Engineer: The binder covers a largely helical surface of kinesin light chain from Didymodactylos carnosus, where hydrophobic side chains lie among polar and charged ones.

The target sequence, possibly a single domain, is MLGSIFRLESVHCDKEQEIWLADLDLCNEDDHDLEQLFDHMKKEMGSETTLISLGNLFRKMGDLDKAENYYKRLLNELAVGDSVIPYCHVGLGNVARQKGEYALALMNFDKALKIFLKTLPPDDLVIAITYNNIGLVQWNKGEYDLALMNYDKALNIRVKALPPDHPDIAGTYNNIASV

The starting minibinder is MTDSDAEVLIARARRRFREIIKGNVPDPEAAFDYILTLLYMVIFEGDDDDLIEEAEDLLDRVEARRRAYRRRRRRR

This is the structural model for those sequences.
Amino acid sequence: MLGSIFRLESVHCDKEQEIWLADLDLCNEDDHDLEQLFDHMKKEMGSETTLISLGNLFRKMGDLDKAENYYKRLLNELAVGDSVIPYCHVGLGNVARQKGEYALALMNFDKALKIFLKTLPPDDLVIAITYNNIGLVQWNKGEYDLALMNYDKALNIRVKALPPDHPDIAGTYNNIASV
Amino acid sequence: MTDSDAEVLIARARRRFREIIKGNVPDPEAAFDYILTLLYMVIFEGDDDDLIEEAEDLLDRVEARRRAYRRRRRRR
Repeated sequence: MLGSIFRLESVHCDKEQEIWLADLDLCNEDDHDLEQLFDHMKKEMGSETTLISLGNLFRKMGDLDKAENYYKRLLNELAVGDSVIPYCHVGLGNVARQKGEYALALMNFDKALKIFLKTLPPDDLVIAITYNNIGLVQWNKGEYDLALMNYDKALNIRVKALPPDHPDIAGTYNNIASV
Repeated sequence: MTDSDAEVLIARARRRFREIIKGNVPDPEAAFDYILTLLYMVIFEGDDDDLIEEAEDLLDRVEARRRAYRRRRRRR
């Protein structure tokens, strides 16, 4: 509770959002307060940036259950084909991974990946980051051959898209070596 | 995502945004969509608060410019 106020202020950094930080503190106690805050923000703002930031706020506060509920709520409210949908799945994937729910993490990352592969160029760094996330979860599950396959897909994209000495290329090699 | 990933995505978004401002893009709506893709990934997966805030600030500027672009097209 106490740390929420300071971290909330630093996360938003928007004068308008400072008002909402106080409201978020009031709603952190149960799902009813969260739903009222969500409905209030939709009514008052309508801004996608504000709605996106709320899920990230709960994740950064370490309230993984609230973050999960928020991403699911946002996903249910988005129109079919909304460009934010795959990123809600990325958020849900990260929350599931942090909770140790690896099958759920993979399901969400796979949903995001399917959308990214249909909507982005095949050599986009967003796709490489998603493959790396899948590989990391598979490594944590002990599925090392699958992890290596996805790390290799990420590496192939990064080598084409980044300068040869870029630190992310070395990071991908380190993930591969860890298998 | 690493902080290096986030920095690369933000830098690419800034560069593409500058190209839109200069009028150097044949399809501004596609360019706007691409910028949003990069910034959303930083916002949803990034860890560093300063980089996330940077991406959010840029996203607000990009969306404001997109709205202005769309208004100019509809004035006929």

Analyst: All structures and outcomes here are computed predictions, judged at the interface, rather than measurements. Each design makes swaps in the parent, the best binder so far.

Engineer: Does S4G improve the fit to the target?

Analyst: No, predicted binding is unchanged, so the parent stays. Ser4, in binder helix 1, only grazes target His166, Pro167 and Asp168, and glycine is similarly peripheral.

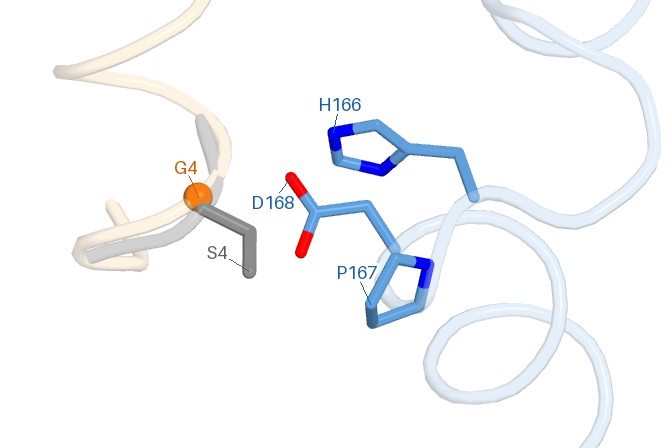
S4G near target His166, Pro167 and Asp168, with the old side chain gray, the new orange and target residues blue. In every panel, a dashed line is a polar contact in that particular model; some don't hold up in repeat predictions, and the text doesn't count them.

Engineer: True or false: V8Y/R12F would favor binding.

Analyst: False; modelled binding is about the same, and neither swap is kept. In helix 1, Tyr8 adds target Leu162 to valine's contact with His166, while Phe12 loses arginine's contacts with target Leu125 and Ala161. The effects may cancel.

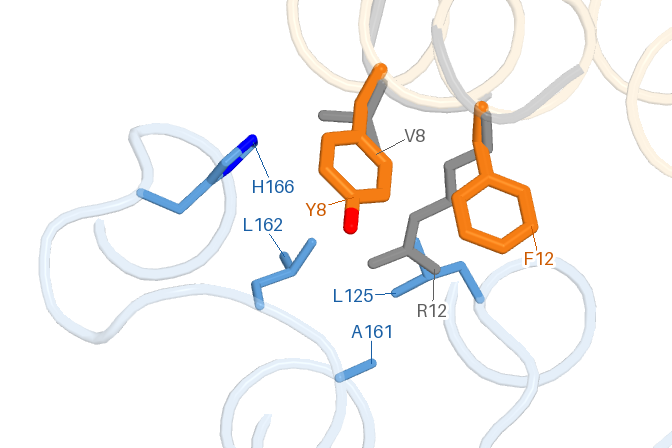
V8Y/R12F beside target Leu125, Ala161, Leu162 and His166.

Engineer: Is binding lost with T37V/F44R?

Analyst: Yes, predicted binding falls sharply, and the binder cannot be placed reliably. In the parent's helix 2, Thr37 meets target Tyr87 and Leu120, while Phe44 nestles among target Ile52, Tyr71, Val84, Tyr87 and Cys88. Burying a charge there is probably costly, though the swaps aren't separated.

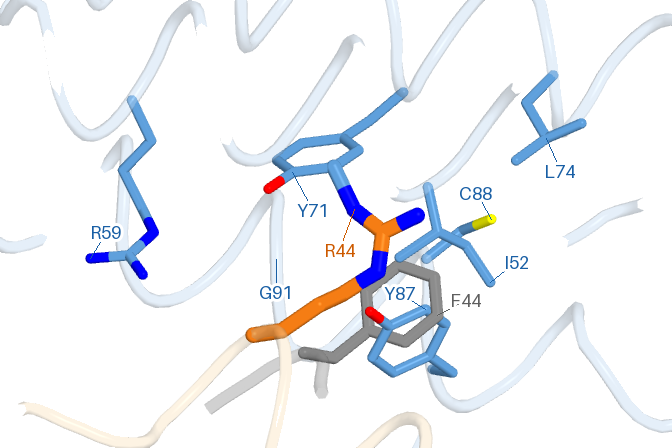
F44R amid target Ile52, Tyr71, Tyr87 and Cys88.

Engineer: Predict the effect of T37Q on complex formation.

Analyst: It is predicted to be strongly favored, making this the parent. Gln37 keeps threonine's backbone hydrogen bond to target Tyr87 and contact with Leu120, adding hydrogen bonds to target Tyr87 and Thr119 and packing against that tyrosine. The longer polar side chain apparently reaches further. Binder Tyr34 also gains contact with target Leu120 and Asp124.

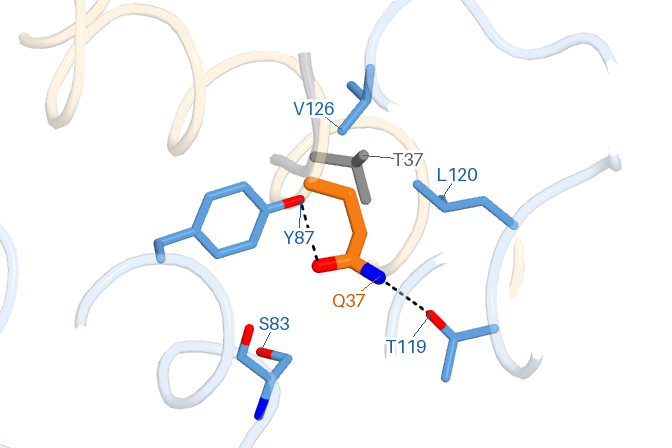
T37Q with target Tyr87, Thr119 and Leu120.

Engineer: Characterize the outcome of R12A.

Analyst: Impaired binding is predicted. Binder Arg12 lies against target Leu125 and hydrogen-bonds to the backbone of Ala161. Alanine gives up those contacts, length and positive charge together, so which loss matters is unclear.

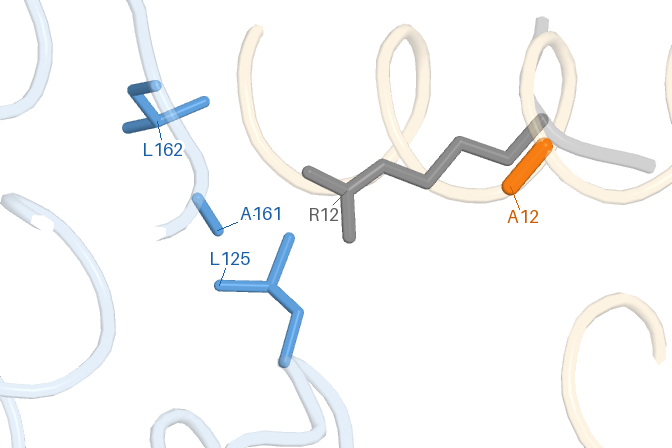
R12A near target Leu125, Ala161 and Leu162.

Engineer: Your verdict on D50N: a help, a hindrance, or neither?

Analyst: Neither, by prediction, and the parent stands. This helix 3 position has no lasting contact with the target as either acid or amide.

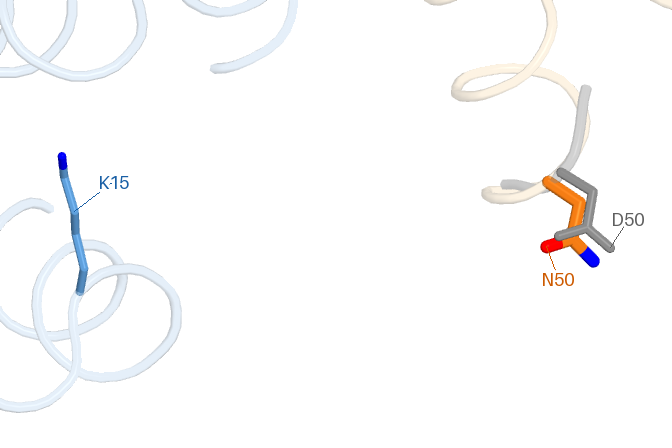
D50N with target Lys15.

Engineer: Does D47N improve complementarity?

Analyst: No, computed binding worsens. Both versions of this binder loop residue make a backbone hydrogen bond to target Lys60, so contacts don't explain it. A negative charge may suit the neighborhood of target Arg59 and Lys60.

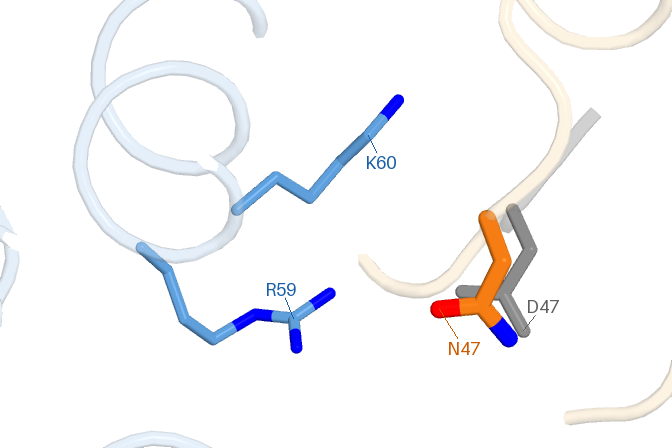
D47N beside target Arg59 and Lys60.

Engineer: True or false: D5E would favor binding.

Analyst: False; it is expected to disfavor binding greatly. Like Asp5 in helix 1, glutamate touches target Ile129, forms a salt bridge with Arg158 and sits near the like-charged Asp168. It now also presses against that aspartate, while binder Val8 and Tyr34 lose contacts. The extra length may shift the binder's seating.

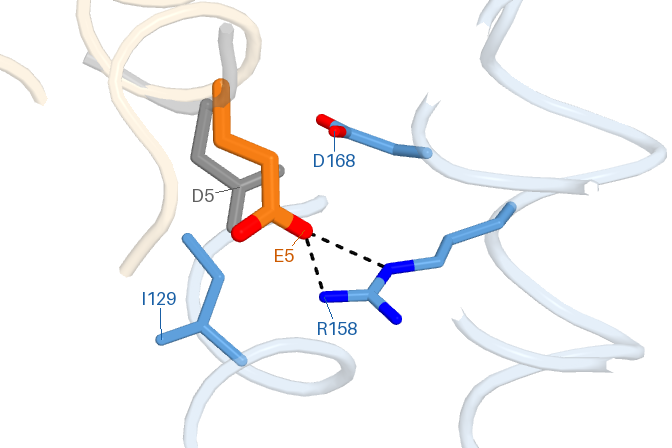
D5E among target Ile129, Arg158 and Asp168.

Engineer: Is binding lost with D5V?

Analyst: Yes, modelled binding drops steeply. Valine touches target Ile129 and Asp168 but forfeits the Arg158 salt bridge, and binder Tyr34 again loses contacts. Taken with glutamate, this suggests the site needs both aspartate's charge and its size.

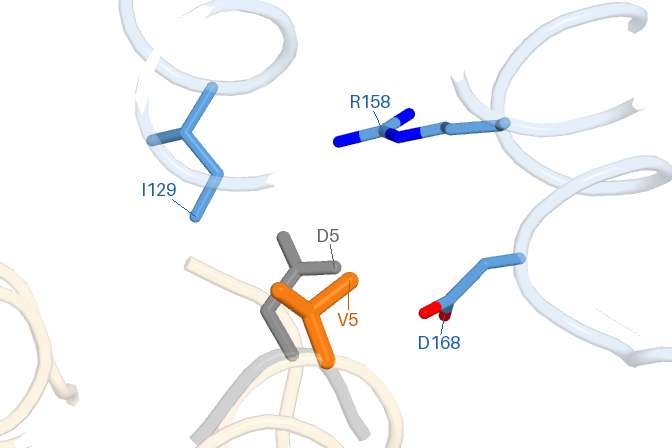
D5V among target Ile129, Arg158 and Asp168.

Engineer: Predict how R12K affects complex formation.

Analyst: It is favored in the prediction, and Lys12 joins the parent. Lysine loses arginine's contacts with target Leu125 and Ala161 and merely brushes Asp124, so contacts don't account for the gain. A flexible positive charge near that target aspartate, which alanine lacks, might help.

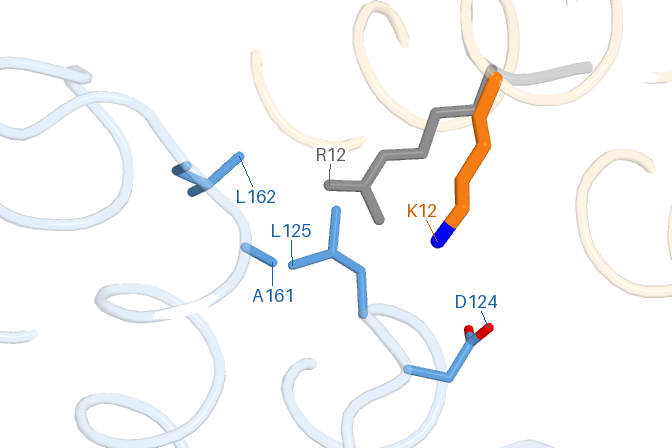
R12K near target Asp124, Leu125 and Ala161.

Engineer: How would you characterize D49E?

Analyst: Predicted binding is impaired. Either acid at this helix 3 position forms a salt bridge with target Lys60, leaving the cause uncertain. The longer side chain may cost more to hold in place.

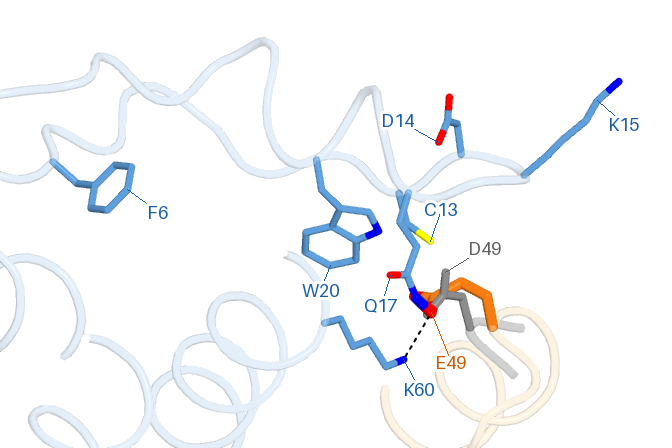
D49E with target Lys15, Trp20 and Lys60.

Engineer: Is S4G a help, a hindrance, or neither on the current parent?

Analyst: Neither, really, in the model, so binder Ser4 stays. Serine and glycine both just skim target His166 and Asp168.

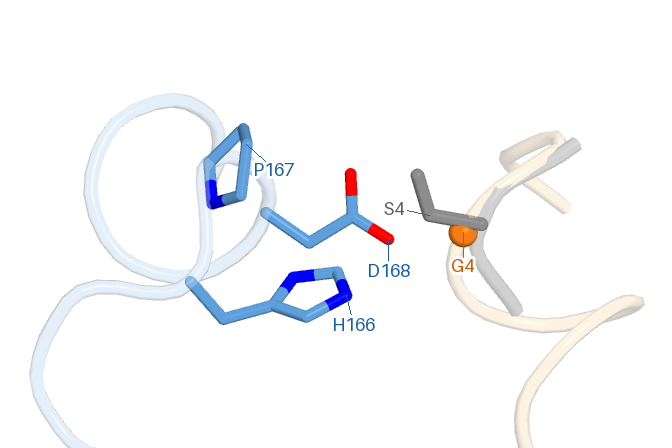
S4G beside target His166, Pro167 and Asp168.

Engineer: Does E56D improve the fit?

Analyst: No, predicted binding worsens. Glu56, in helix 3, rests on target Thr49 and hydrogen-bonds to Ser53. Aspartate loses the bond and hardly reaches the threonine, presumably because it is one carbon shorter.

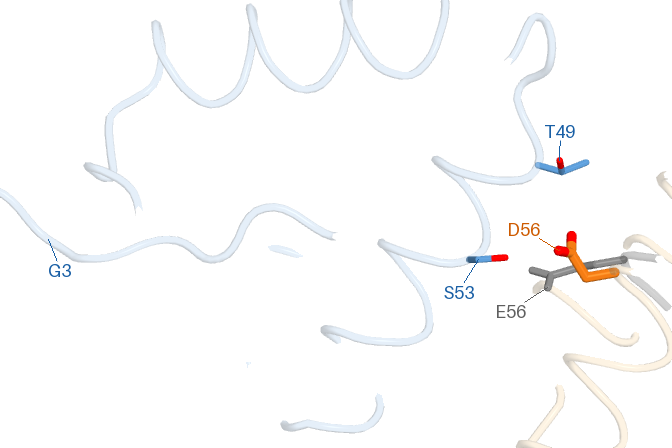
E56D near target Thr49 and Ser53.

Engineer: True or false: G46S would favor binding.

Analyst: False; computed binding is far weaker. Gly46, in the binder loop after helix 2, makes a backbone hydrogen bond to target Asn56. Serine loses it and only grazes target Arg59, while binder Ile43 and Phe44 lose some packing. The turn may need glycine's small size or backbone freedom.

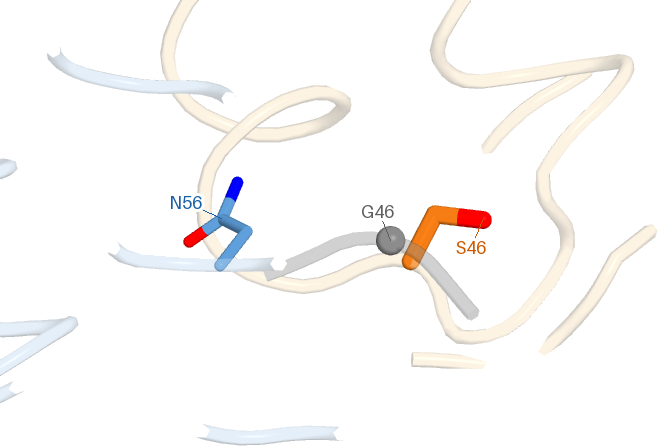
G46S beside target Asn56.

Engineer: Is binding lost with E45D/D57R?

Analyst: No, it is predicted to improve, and both swaps enter the parent. Asp45, in helix 2, retains glutamate's packing against target Val90 and hydrogen bond to Asn133, and adds one to target Asn94. Position 57, in helix 3, has no stable contact either way. That points toward Asp45, but neither swap is tested alone.

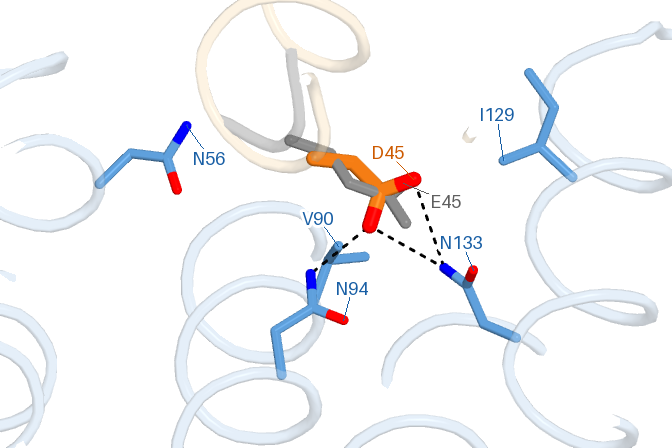
E45D with target Val90, Asn94 and Asn133.

Engineer: Predict the outcome of E19A.

Analyst: Complex formation is expected to be unaffected, and the swap isn't kept. Neither side chain at this helix 1 position engages the target.

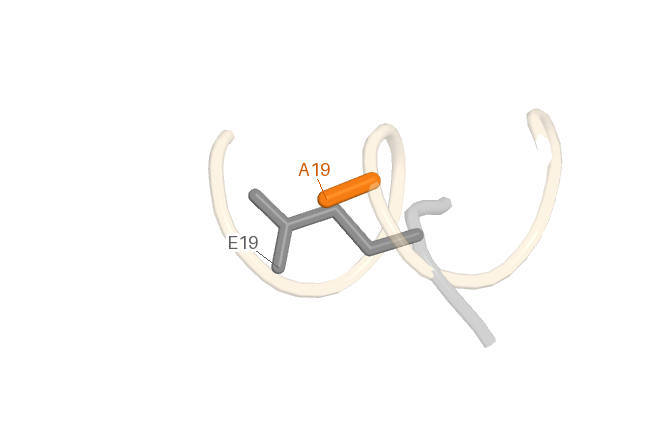
E19A, with no target residue close enough to draw.

Engineer: Characterize the outcome of A30G/D60A.

Analyst: Modelled binding is unchanged, so the parent stays. Position 30, in helix 2, makes no lasting contact before or after. In helix 3, Ala60 loses aspartate's hydrogen bond and packing with target Thr49, which suggests these are dispensable.

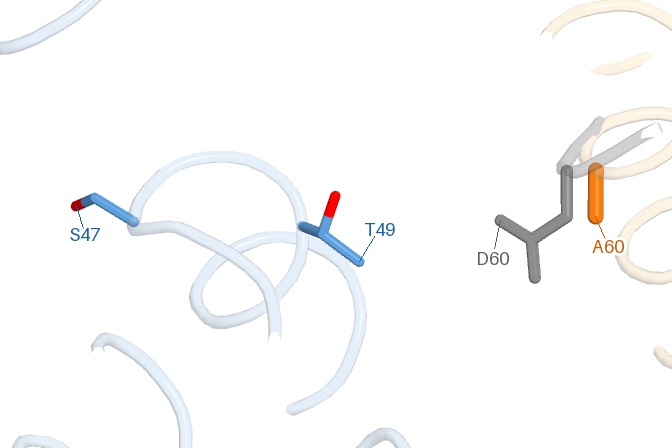
D60A near target Ser47 and Thr49.

Engineer: Your verdict on M41I/D45Q: help, hindrance, or neither?

Analyst: A large predicted hindrance. In helix 2, Ile41 meets target Tyr87, Val90, Val126 and Ile129, as methionine does. Gln45 keeps the hydrogen bond to target Asn133 but loses that to Asn94. Isoleucine's branching or glutamine's length and neutrality could be responsible; the design can't distinguish them.

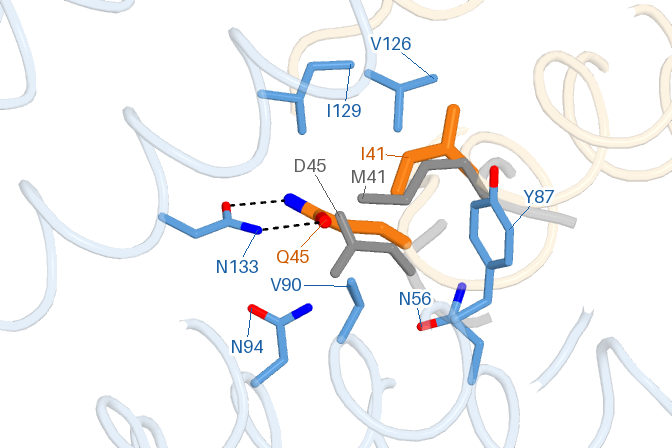
M41I/D45Q among target Tyr87, Val90, Asn94, Val126, Ile129 and Asn133.

Engineer: Which design is best overall?

Analyst: The one carrying R12K/T37Q/E45D/D57R, predicted to bind far better than the start, with a confidently modelled interface. Its sequence is MTDSDAEVLIAKARRRFREIIKGNVPDPEAAFDYILQLLYMVIFDGDDDDLIEEAERLLDRVEARRRAYRRRRRRR

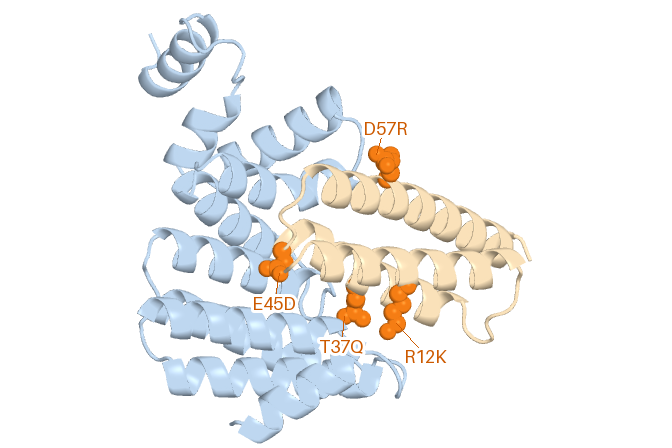
The whole final complex, with the target pale blue, the binder pale orange and side chains that differ from the start as orange spheres.

Engineer: What does this target want from a binder?

Analyst: The predictions favor a hydrophobic face on binder helix 2, with Tyr40, Met41, Ile43 and Phe44 covering the target around Ile52, Tyr87, Val90 and Ile129. Polar groups of suitable reach flank it: glutamine at binder position 37 against target Tyr87 and, less certainly, aspartate at 45 between target Asn94 and Asn133.

Around that core, they favor binder Asp5 facing target Arg158, lysine at 12, glycine at 46, aspartates at 47 and 49 near target Lys60, and glutamate at 56 reaching target Ser53. Binder positions 4, 19, 30, 50 and 60 tolerate the swaps tried.

They argue against removing the charge at binder positions 5, 12 or 47, adding a side chain at 46 and, probably, burying a charge at 44. Even exchanging one acid for another needs care, since the predictions prefer the shorter at 5 and 49 but the longer at 56.